# Mutating a minibinder against an HTH marR-type domain-containing protein

Our target was an HTH marR-type domain-containing protein from Pseudomonadota.

Target sequence: MPEPREPQPPLKLIGHVHRGFQRMADQLLREQGFALGQLPVLMALKDGKPRSQAELARLAHVEQPSMAQLLARMERDGLVERVPDPEDGRSRLISLTTACRERMPKARGVMQALSAEALQGFSAEEVAVLGGLLSRLADSVDAMLERRLGD

Starting binder: DDDDDDDELLRRFILGLNLLMFFEADDPISGEDYARLVAYARRLYRIARRYGRGSPEAHQAARALEQFARRLNPEFRRLFASFFAEFRRRR

This is the structural model for those sequences.
């Protein structure tokens, strides 16, 4: 009877799984009508506080001309709108549209469904064991990092 | 070379935070706290470019970022631990 193949080291497997979910997150984002570069704009505006183009450029770590192009595309796509600045009537701020706000929770739901699908082939006991082992590993890594970052 | 590494670290931090904020069911922090967190990370980035990653200034800014992130959500420490570690140096 042939021996089963030795499993790869757990930390390599964690890296592989992480990369796979990252790739799927990018694909799902595009399928939901969003792009990776839009996330800083979406996150900064999600609570309804409008913000300037300059602030959004800083948050996205991009130059203002690049942000101007991104916002123009997002406006054409119905994701953002320009609103008056209550502090300066000559300027406009950026806000999310109602359509954008409604689309964001759908995208989140799709991602959660993907996570559930990845675990579908595991029993509840297996998921609990995996979660427990990963939690213990995370605690170990946190302790290592505390020695590097703490006083 | 160091400038490229600092820029890449900041991009990875922002990407990880964006994905967390967008796909987390609980939506762990407000958009205002998101902007503040990114502002802290950008300040650290600018300090590291000016004074070097191992400088006392970068170390101090990294601790401020870590303390702020952990106050917002204890899991942020775990999610971004390697980013914080890059700025820890002896004085």
């Amino acid at each position: 009877m042939p021996e089963p193949r030795e499993p790869q080291p757990p930390l390599k497997l964690i890296g592989h799984v992480h990369r796979g979910f990252q790739r799927m997150a990018d694909q799902l984002l595009r399928e939901q009508g969003f792009a990776l570069g839009q996330l800083p704009v979406l996150m900064a505006l999600k609570d309804g506080k409008p913000r300037s183009q300059a602030e959004l450029a800083r948050l996205a770590h991009v130059e203002q001309p690049s942000m101007a192009q991104l916002l123009a595309r997002m406006e054409r796509d119905g994701l953002v709108e320009r609103v008056p600045d209550p502090e300066d009537g000559r300027s406009r701020l950026i806000s999310l549209t109602t359509a954008c706000r409604e689309r964001m929770p759908k995208a989140r739901g799709v991602m959660q469904a993907l996570s559930a699908e990845a675990l579908q082939g595991f029993s509840a006991e297996e998921v609990a064991v995996l979660g427990g082992l990963l939690s213990r590993l995370a605690d170990s890594v946190d302790a290592m990092l505390e020695r590097r970052l703490g006083d | 070379d160091d400038d490229d590494d600092d820029d890449e670290l900041l991009r990875r931090f922002i990407l990880g935070l964006n994905l967390l904020m967008f796909f987390e069911a609980d939506d762990p922090i407000s958009g205002e706290d998101y902007a503040r967190l990114v502002a802290y990370a950008r300040r650290l980035y600018r300090i590291a470019r000016r004074y070097g990653r191992g400088s006392p200034e970068a170390h101090q800014a990294a601790r401020a970022l870590e303390q702020f992130a952990r106050r917002l959500n204890p899991e942020f420490r775990r999610l971004f631990a390697s980013f914080f570690a890059e700025f820890r140096r002896r004085r």

Every structure and binding outcome here was predicted from a computed model of the interface, not measured.

## Trial 1: N18S

We begin in the binder's first helix, where N18 lay against target L39 and P40. Applied to the starting design, our first reference, N18S was predicted to favor binding.

Serine kept both contacts and added target M43, while binder I14 and L19 also gained packing. The smaller side chain probably let the helix settle closer. This design became the reference.

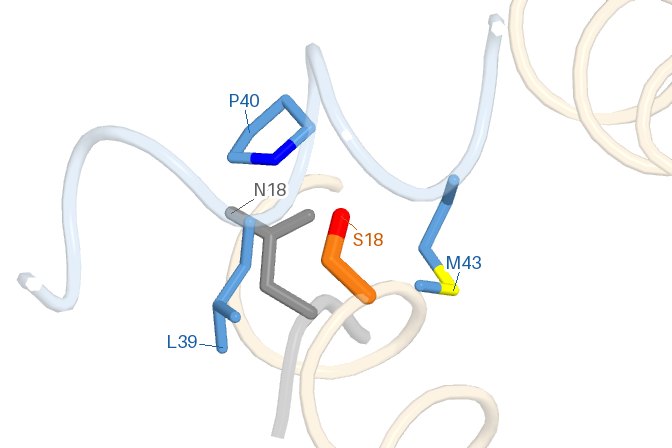
N18S beside target L39, P40 and M43, with the old side chain gray, the new one orange and target residues blue. Dashes in these pictures mark polar contacts in a single prediction; the text goes by what most predictions agree on, which may be fewer bonds.

## Trial 2: A85L

Over in binder helix 4, A85 touched target L145 and L149. The model rated A85L about as potent a binder as the reference.

Leucine reached only L145, and binder R77 lost its salt bridge to target D139. The extra bulk apparently bought nothing, and the reference stayed.

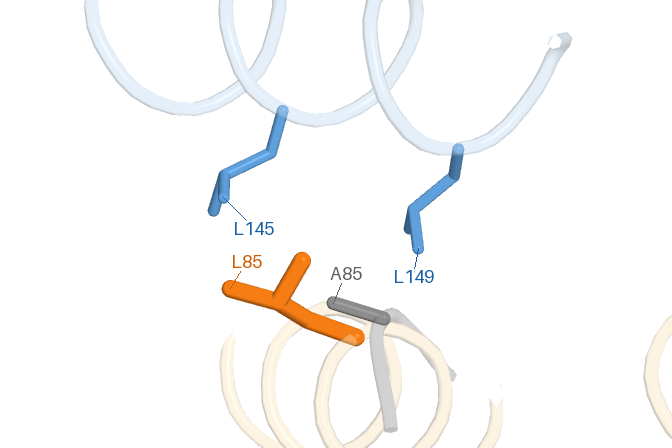
A85L near target L145 and L149, with the old binder laid onto the new pose.

## Trial 3: S18E and S30K

Binder S18 rested on target L39, P40 and M43, while S30, in a loop, only grazed target K46 and D47. Here was the call for S18E with S30K: predicted binding was sharply down.

No reliable complex emerged. Glutamate may have forced a charge into a tight, nonpolar spot, though the lysine could share the blame. Neither was kept.

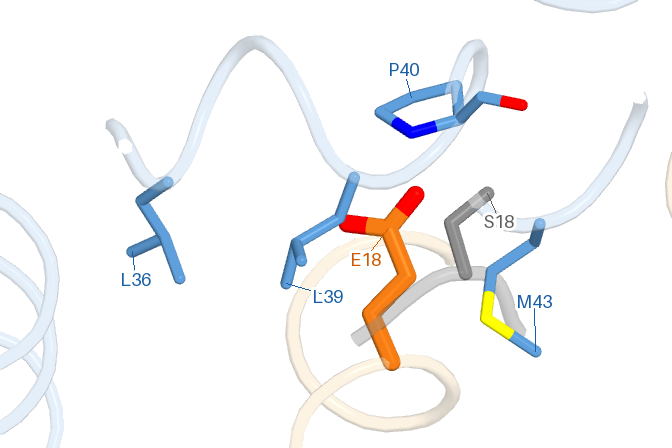
S18E with target L36, L39, P40 and M43.

## Trial 4: M21Y

Binder M21, in helix 1, leaned on target M43 and K46. Applied to the reference, M21Y was computed to be roughly binding-neutral.

Tyrosine held M43 but not K46, and the bridge from binder R77 to target D139 disappeared. A ring seemed tolerable here, but methionine stayed.

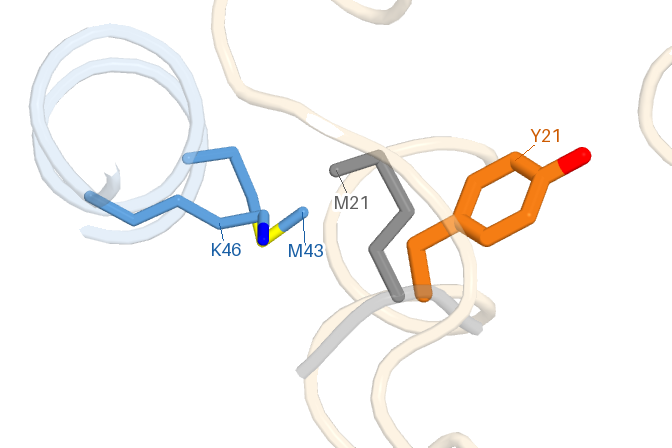
M21Y beside target M43 and K46.

## Trial 5: A35L and A85P

A35, in binder helix 2, touched target L59, and A85 touched target L145 and L149. A35L with A85P left predicted potency about equal to the reference's.

Leucine added target A44, while proline kept only L149. Binder I29, G31 and E32 lost their polar links to target K46, D47 and K49, although binder E24 gained a backbone hydrogen bond to target R108. Gains and losses perhaps cancelled, and the reference stood.

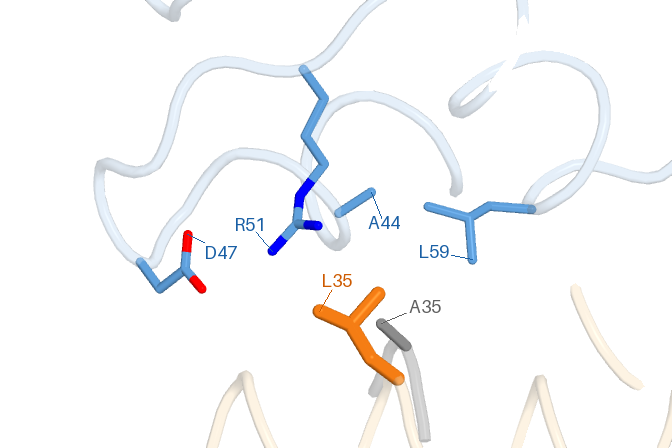
A35L among target A44, D47, R51 and L59.

## Trial 6: I14E and S30G

I14, in binder helix 1, nestled against target P40, L59, A60 and H61, while binder S30 hardly met the target. The call for I14E with S30G was a steep fall in predicted binding.

The model could not place this binder confidently. Burying a carboxylate in a largely nonpolar patch was a plausible cause, but glycine might also have loosened the loop. Both were dropped.

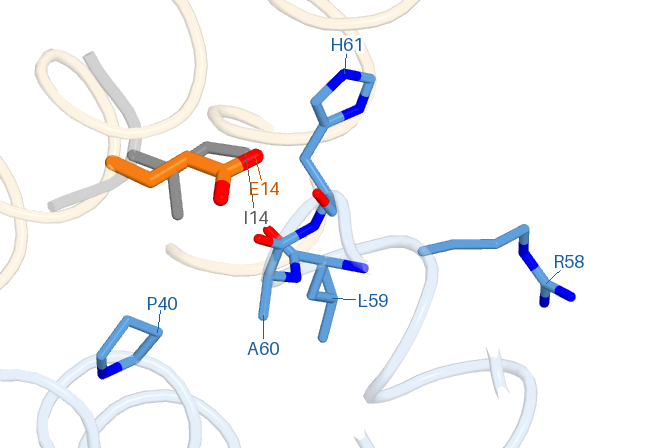
I14E with target P40, R58, L59, A60 and H61.

## Trial 7: G31S and E32D

At the start of binder helix 2, G31 made a backbone hydrogen bond to target D47, and E32 formed salt bridges with target K49 and R51. Applied to the reference, G31S with E32D favored binding in the model.

Serine kept that bond, added a backbone hydrogen bond to R51, and packed against target A44 and D47. Aspartate preserved both bridges. A snugger fit may explain the gain, though we cannot divide the credit. Both mutations entered the reference.

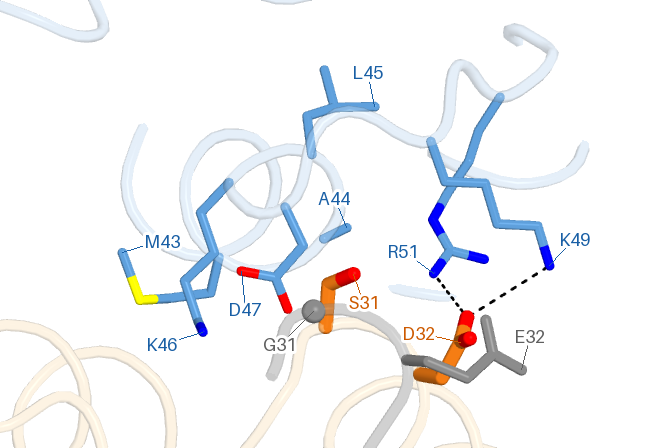
G31S and E32D beside target A44, D47, K49 and R51.

## Trial 8: F22Y and R78Y

F22, in binder helix 1, sat among target L29, L39, M43, M104 and A107, with a backbone hydrogen bond to target R108. R78, in helix 4, touched target A138 and paired with D139 and D142. F22Y with R78Y was expected to bind about as potently as the reference.

Y22 kept M43, M104 and the hydrogen bond, but traded its other partners for target K46 and R108. Y78 gave up the salt bridges and lay against target S135 and A138. New packing may have offset the losses. The reference was unchanged.

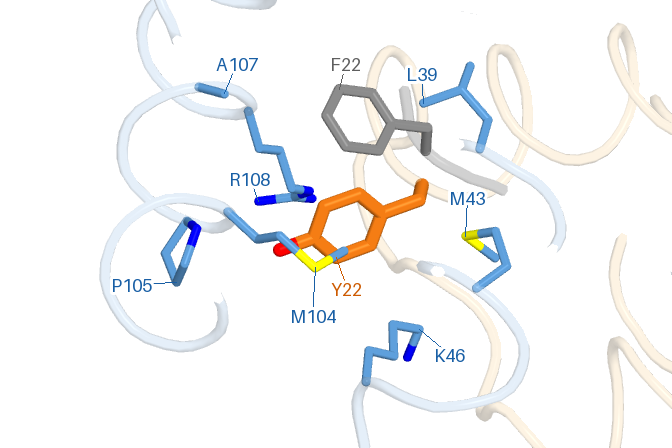
F22Y among target L39, M43, K46, M104, A107 and R108.

## Trial 9: I14V and F22H

Binder I14 now touched target P40, A60 and H61, and binder F22 still filled its hydrophobic pocket. For I14V with F22H, the call was far weaker predicted binding.

There was no trustworthy pose to inspect. Valine is shorter, and histidine smaller and more polar, so either could have undermined the packing of helix 1. Neither went forward.

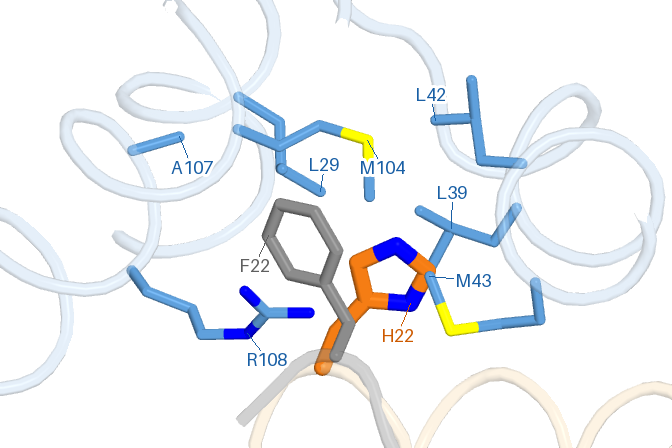
F22H laid onto the earlier design's pose, near target L29, L39, M43 and M104.

## Trial 10: Y34F and A85Y

Y34, in binder helix 2, contacted target M43 and A44, and A85 contacted target L145 and L149. Applied together to the reference, Y34F and A85Y were predicted to strengthen binding.

Phenylalanine additionally reached target P40, tyrosine retained both leucines, and binder R88 gained target L149, though helix 1 shed some contacts. Losing a hydroxyl near nonpolar residues could have helped, as could covering the leucines with a ring. The pair joined the reference.

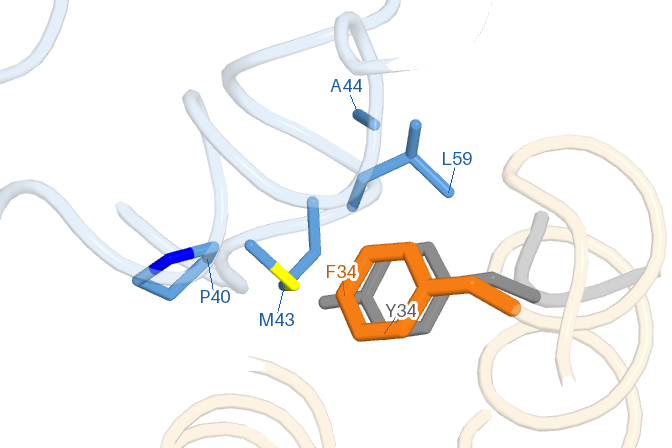
Y34F beside target P40, M43, A44 and L59.

## Trial 11: S18Y and Y85R

Binder S18 lay against target L39 and P40, and binder Y85 against target L145 and L149. S18Y with Y85R rendered the binder far less potent than the reference, by prediction.

No dependable binding arrangement appeared. Notice that both designs with a larger replacement for S18 fared this way, suggesting limited room, although arginine beside the leucines could also have hurt. Both mutations were discarded.

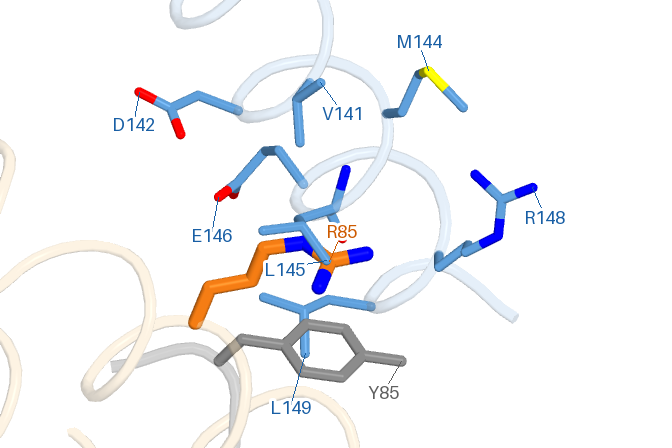
Y85R laid onto the earlier design's pose, near target L145, E146, R148 and L149.

## Trial 12: L19M and P28D

L19, in binder helix 1, touched target L39, while loop residue P28 had no lasting partner. The call for L19M with P28D was essentially flat predicted binding.

Methionine also reached target L36, and aspartate stayed unengaged. Exchanging one hydrophobic side chain for another presumably mattered little. The reference remained.

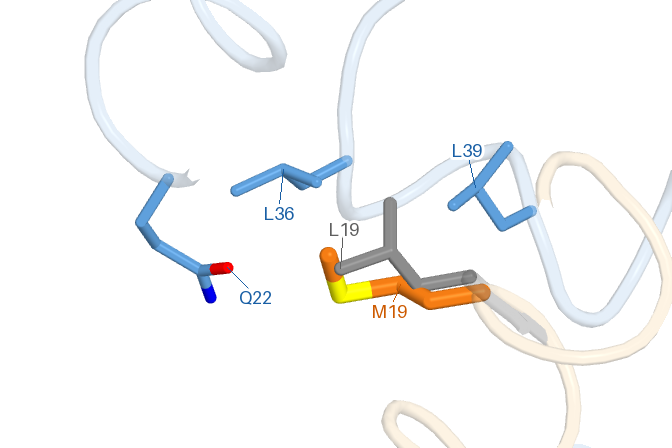
L19M near target Q22, L36 and L39.

## Trial 13: L10F and Q67A

L10, in binder helix 1, rested on target H61, whereas Q67, in helix 3, made no consistent contact. Applied to the reference, L10F with Q67A was computed to disfavor binding.

Phenylalanine still met H61, and alanine touched nothing steadily. Binder R88 lost its bridge to target E146, and binder E66 came close to that same acid. Repulsion may have contributed, despite a new bridge from binder R78 to target D142. Neither mutation was retained.

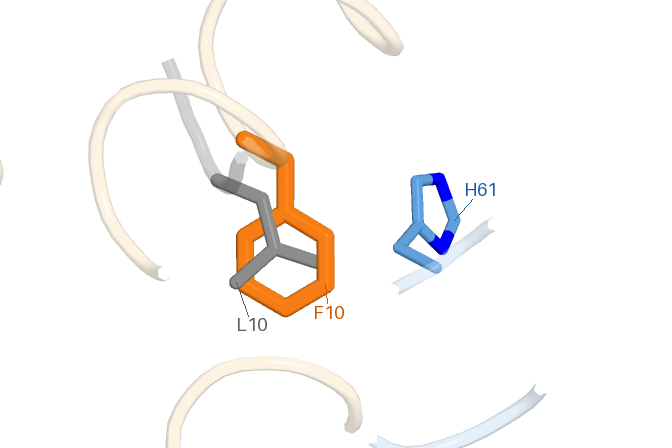
L10F beside target H61.

## Trial 14: R77Y and A81L

In binder helix 4, R77 paired with target D142, and A81 just brushed target D142 and L145. R77Y with A81L left modelled potency near that of the reference.

Tyrosine hydrogen-bonded to target E146, and leucine packed against D142, L145 and E146. Binder R78 took over the D142 bridge, while binder R88 lost its bridge to E146. This looked like an even exchange, and the reference held.

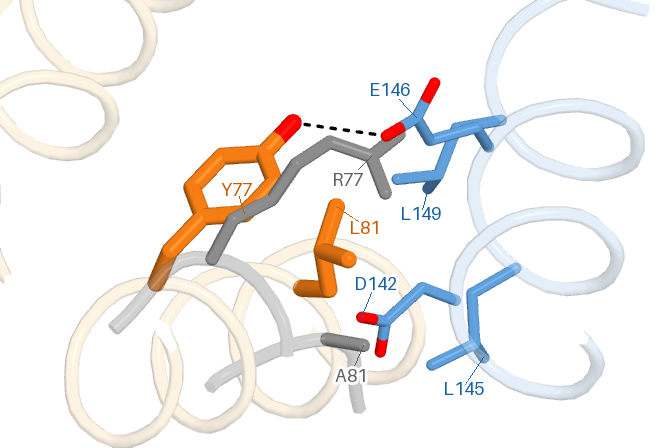
A81L and R77Y with target D142, L145, E146 and L149.

## Trial 15: L10F and I29G

Binder L10 touched target H61, and loop residue I29 made a backbone hydrogen bond to target K46. Here was the call for L10F with I29G: predicted binding was down.

Both contacts survived. Binder F22 lost target L29 and A107, and binder A35 lost target L59, while binder F23 gained packing. Two setbacks sharing L10F made it a suspect, though it was never tried alone and its own contact explained little. The reference stayed.

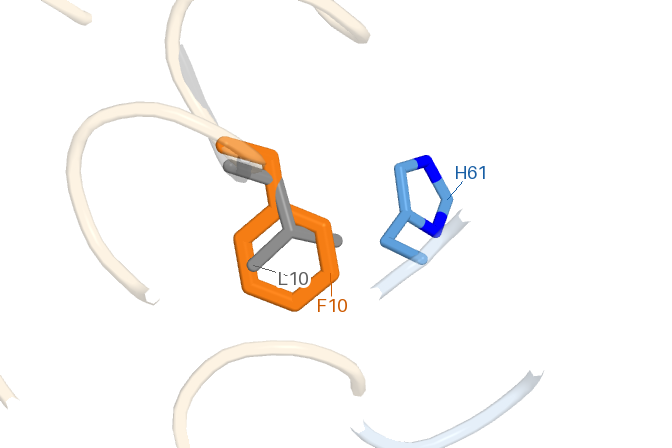
L10F next to target H61.

## What the predictions favored

The best design came from trial 10 and carried N18S, G31S, E32D, Y34F and A85Y. Its predicted binding was far better than the start's, with a confidently modelled interface.

Final binder: DDDDDDDELLRRFILGLSLLMFFEADDPISSDDFARLVAYARRLYRIARRYGRGSPEAHQAARALEQFARRLNPEFRRLFASFFYEFRRRR

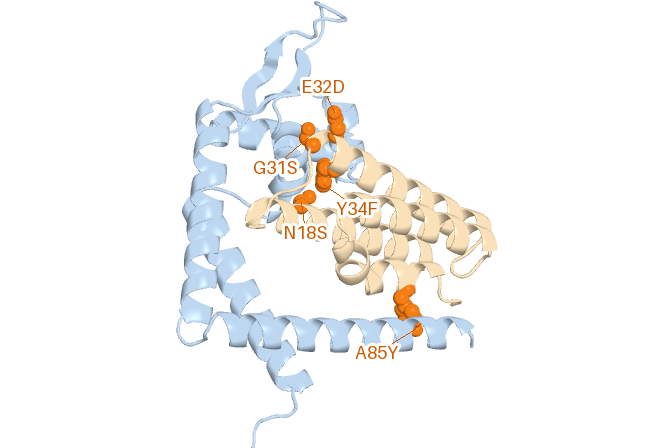
The final complex, with the target pale blue, the binder pale orange and side chains that differ from the start as orange spheres.

So what did this target want? The predictions favored a hydrophobic face on the binder: I14 against target P40, L59 and A60, F34 against P40, M43 and A44, and phenylalanine or tyrosine at binder position 22 near target M43 and M104. Within that face, position 18 did best with a small serine.

Around it, they favored binder S31 and an acidic residue at 32, facing target D47, K49 and R51. Binder helix 4 offered Y85 to target L145 and L149, and arginines to the nearby acids, though R77 and R78 each proved replaceable.

The things to avoid, all inferred from paired mutations, were bulk or charge at binder position 18, glutamate at 14, valine at 14 combined with histidine at 22, phenylalanine at 10, and possibly arginine at 85.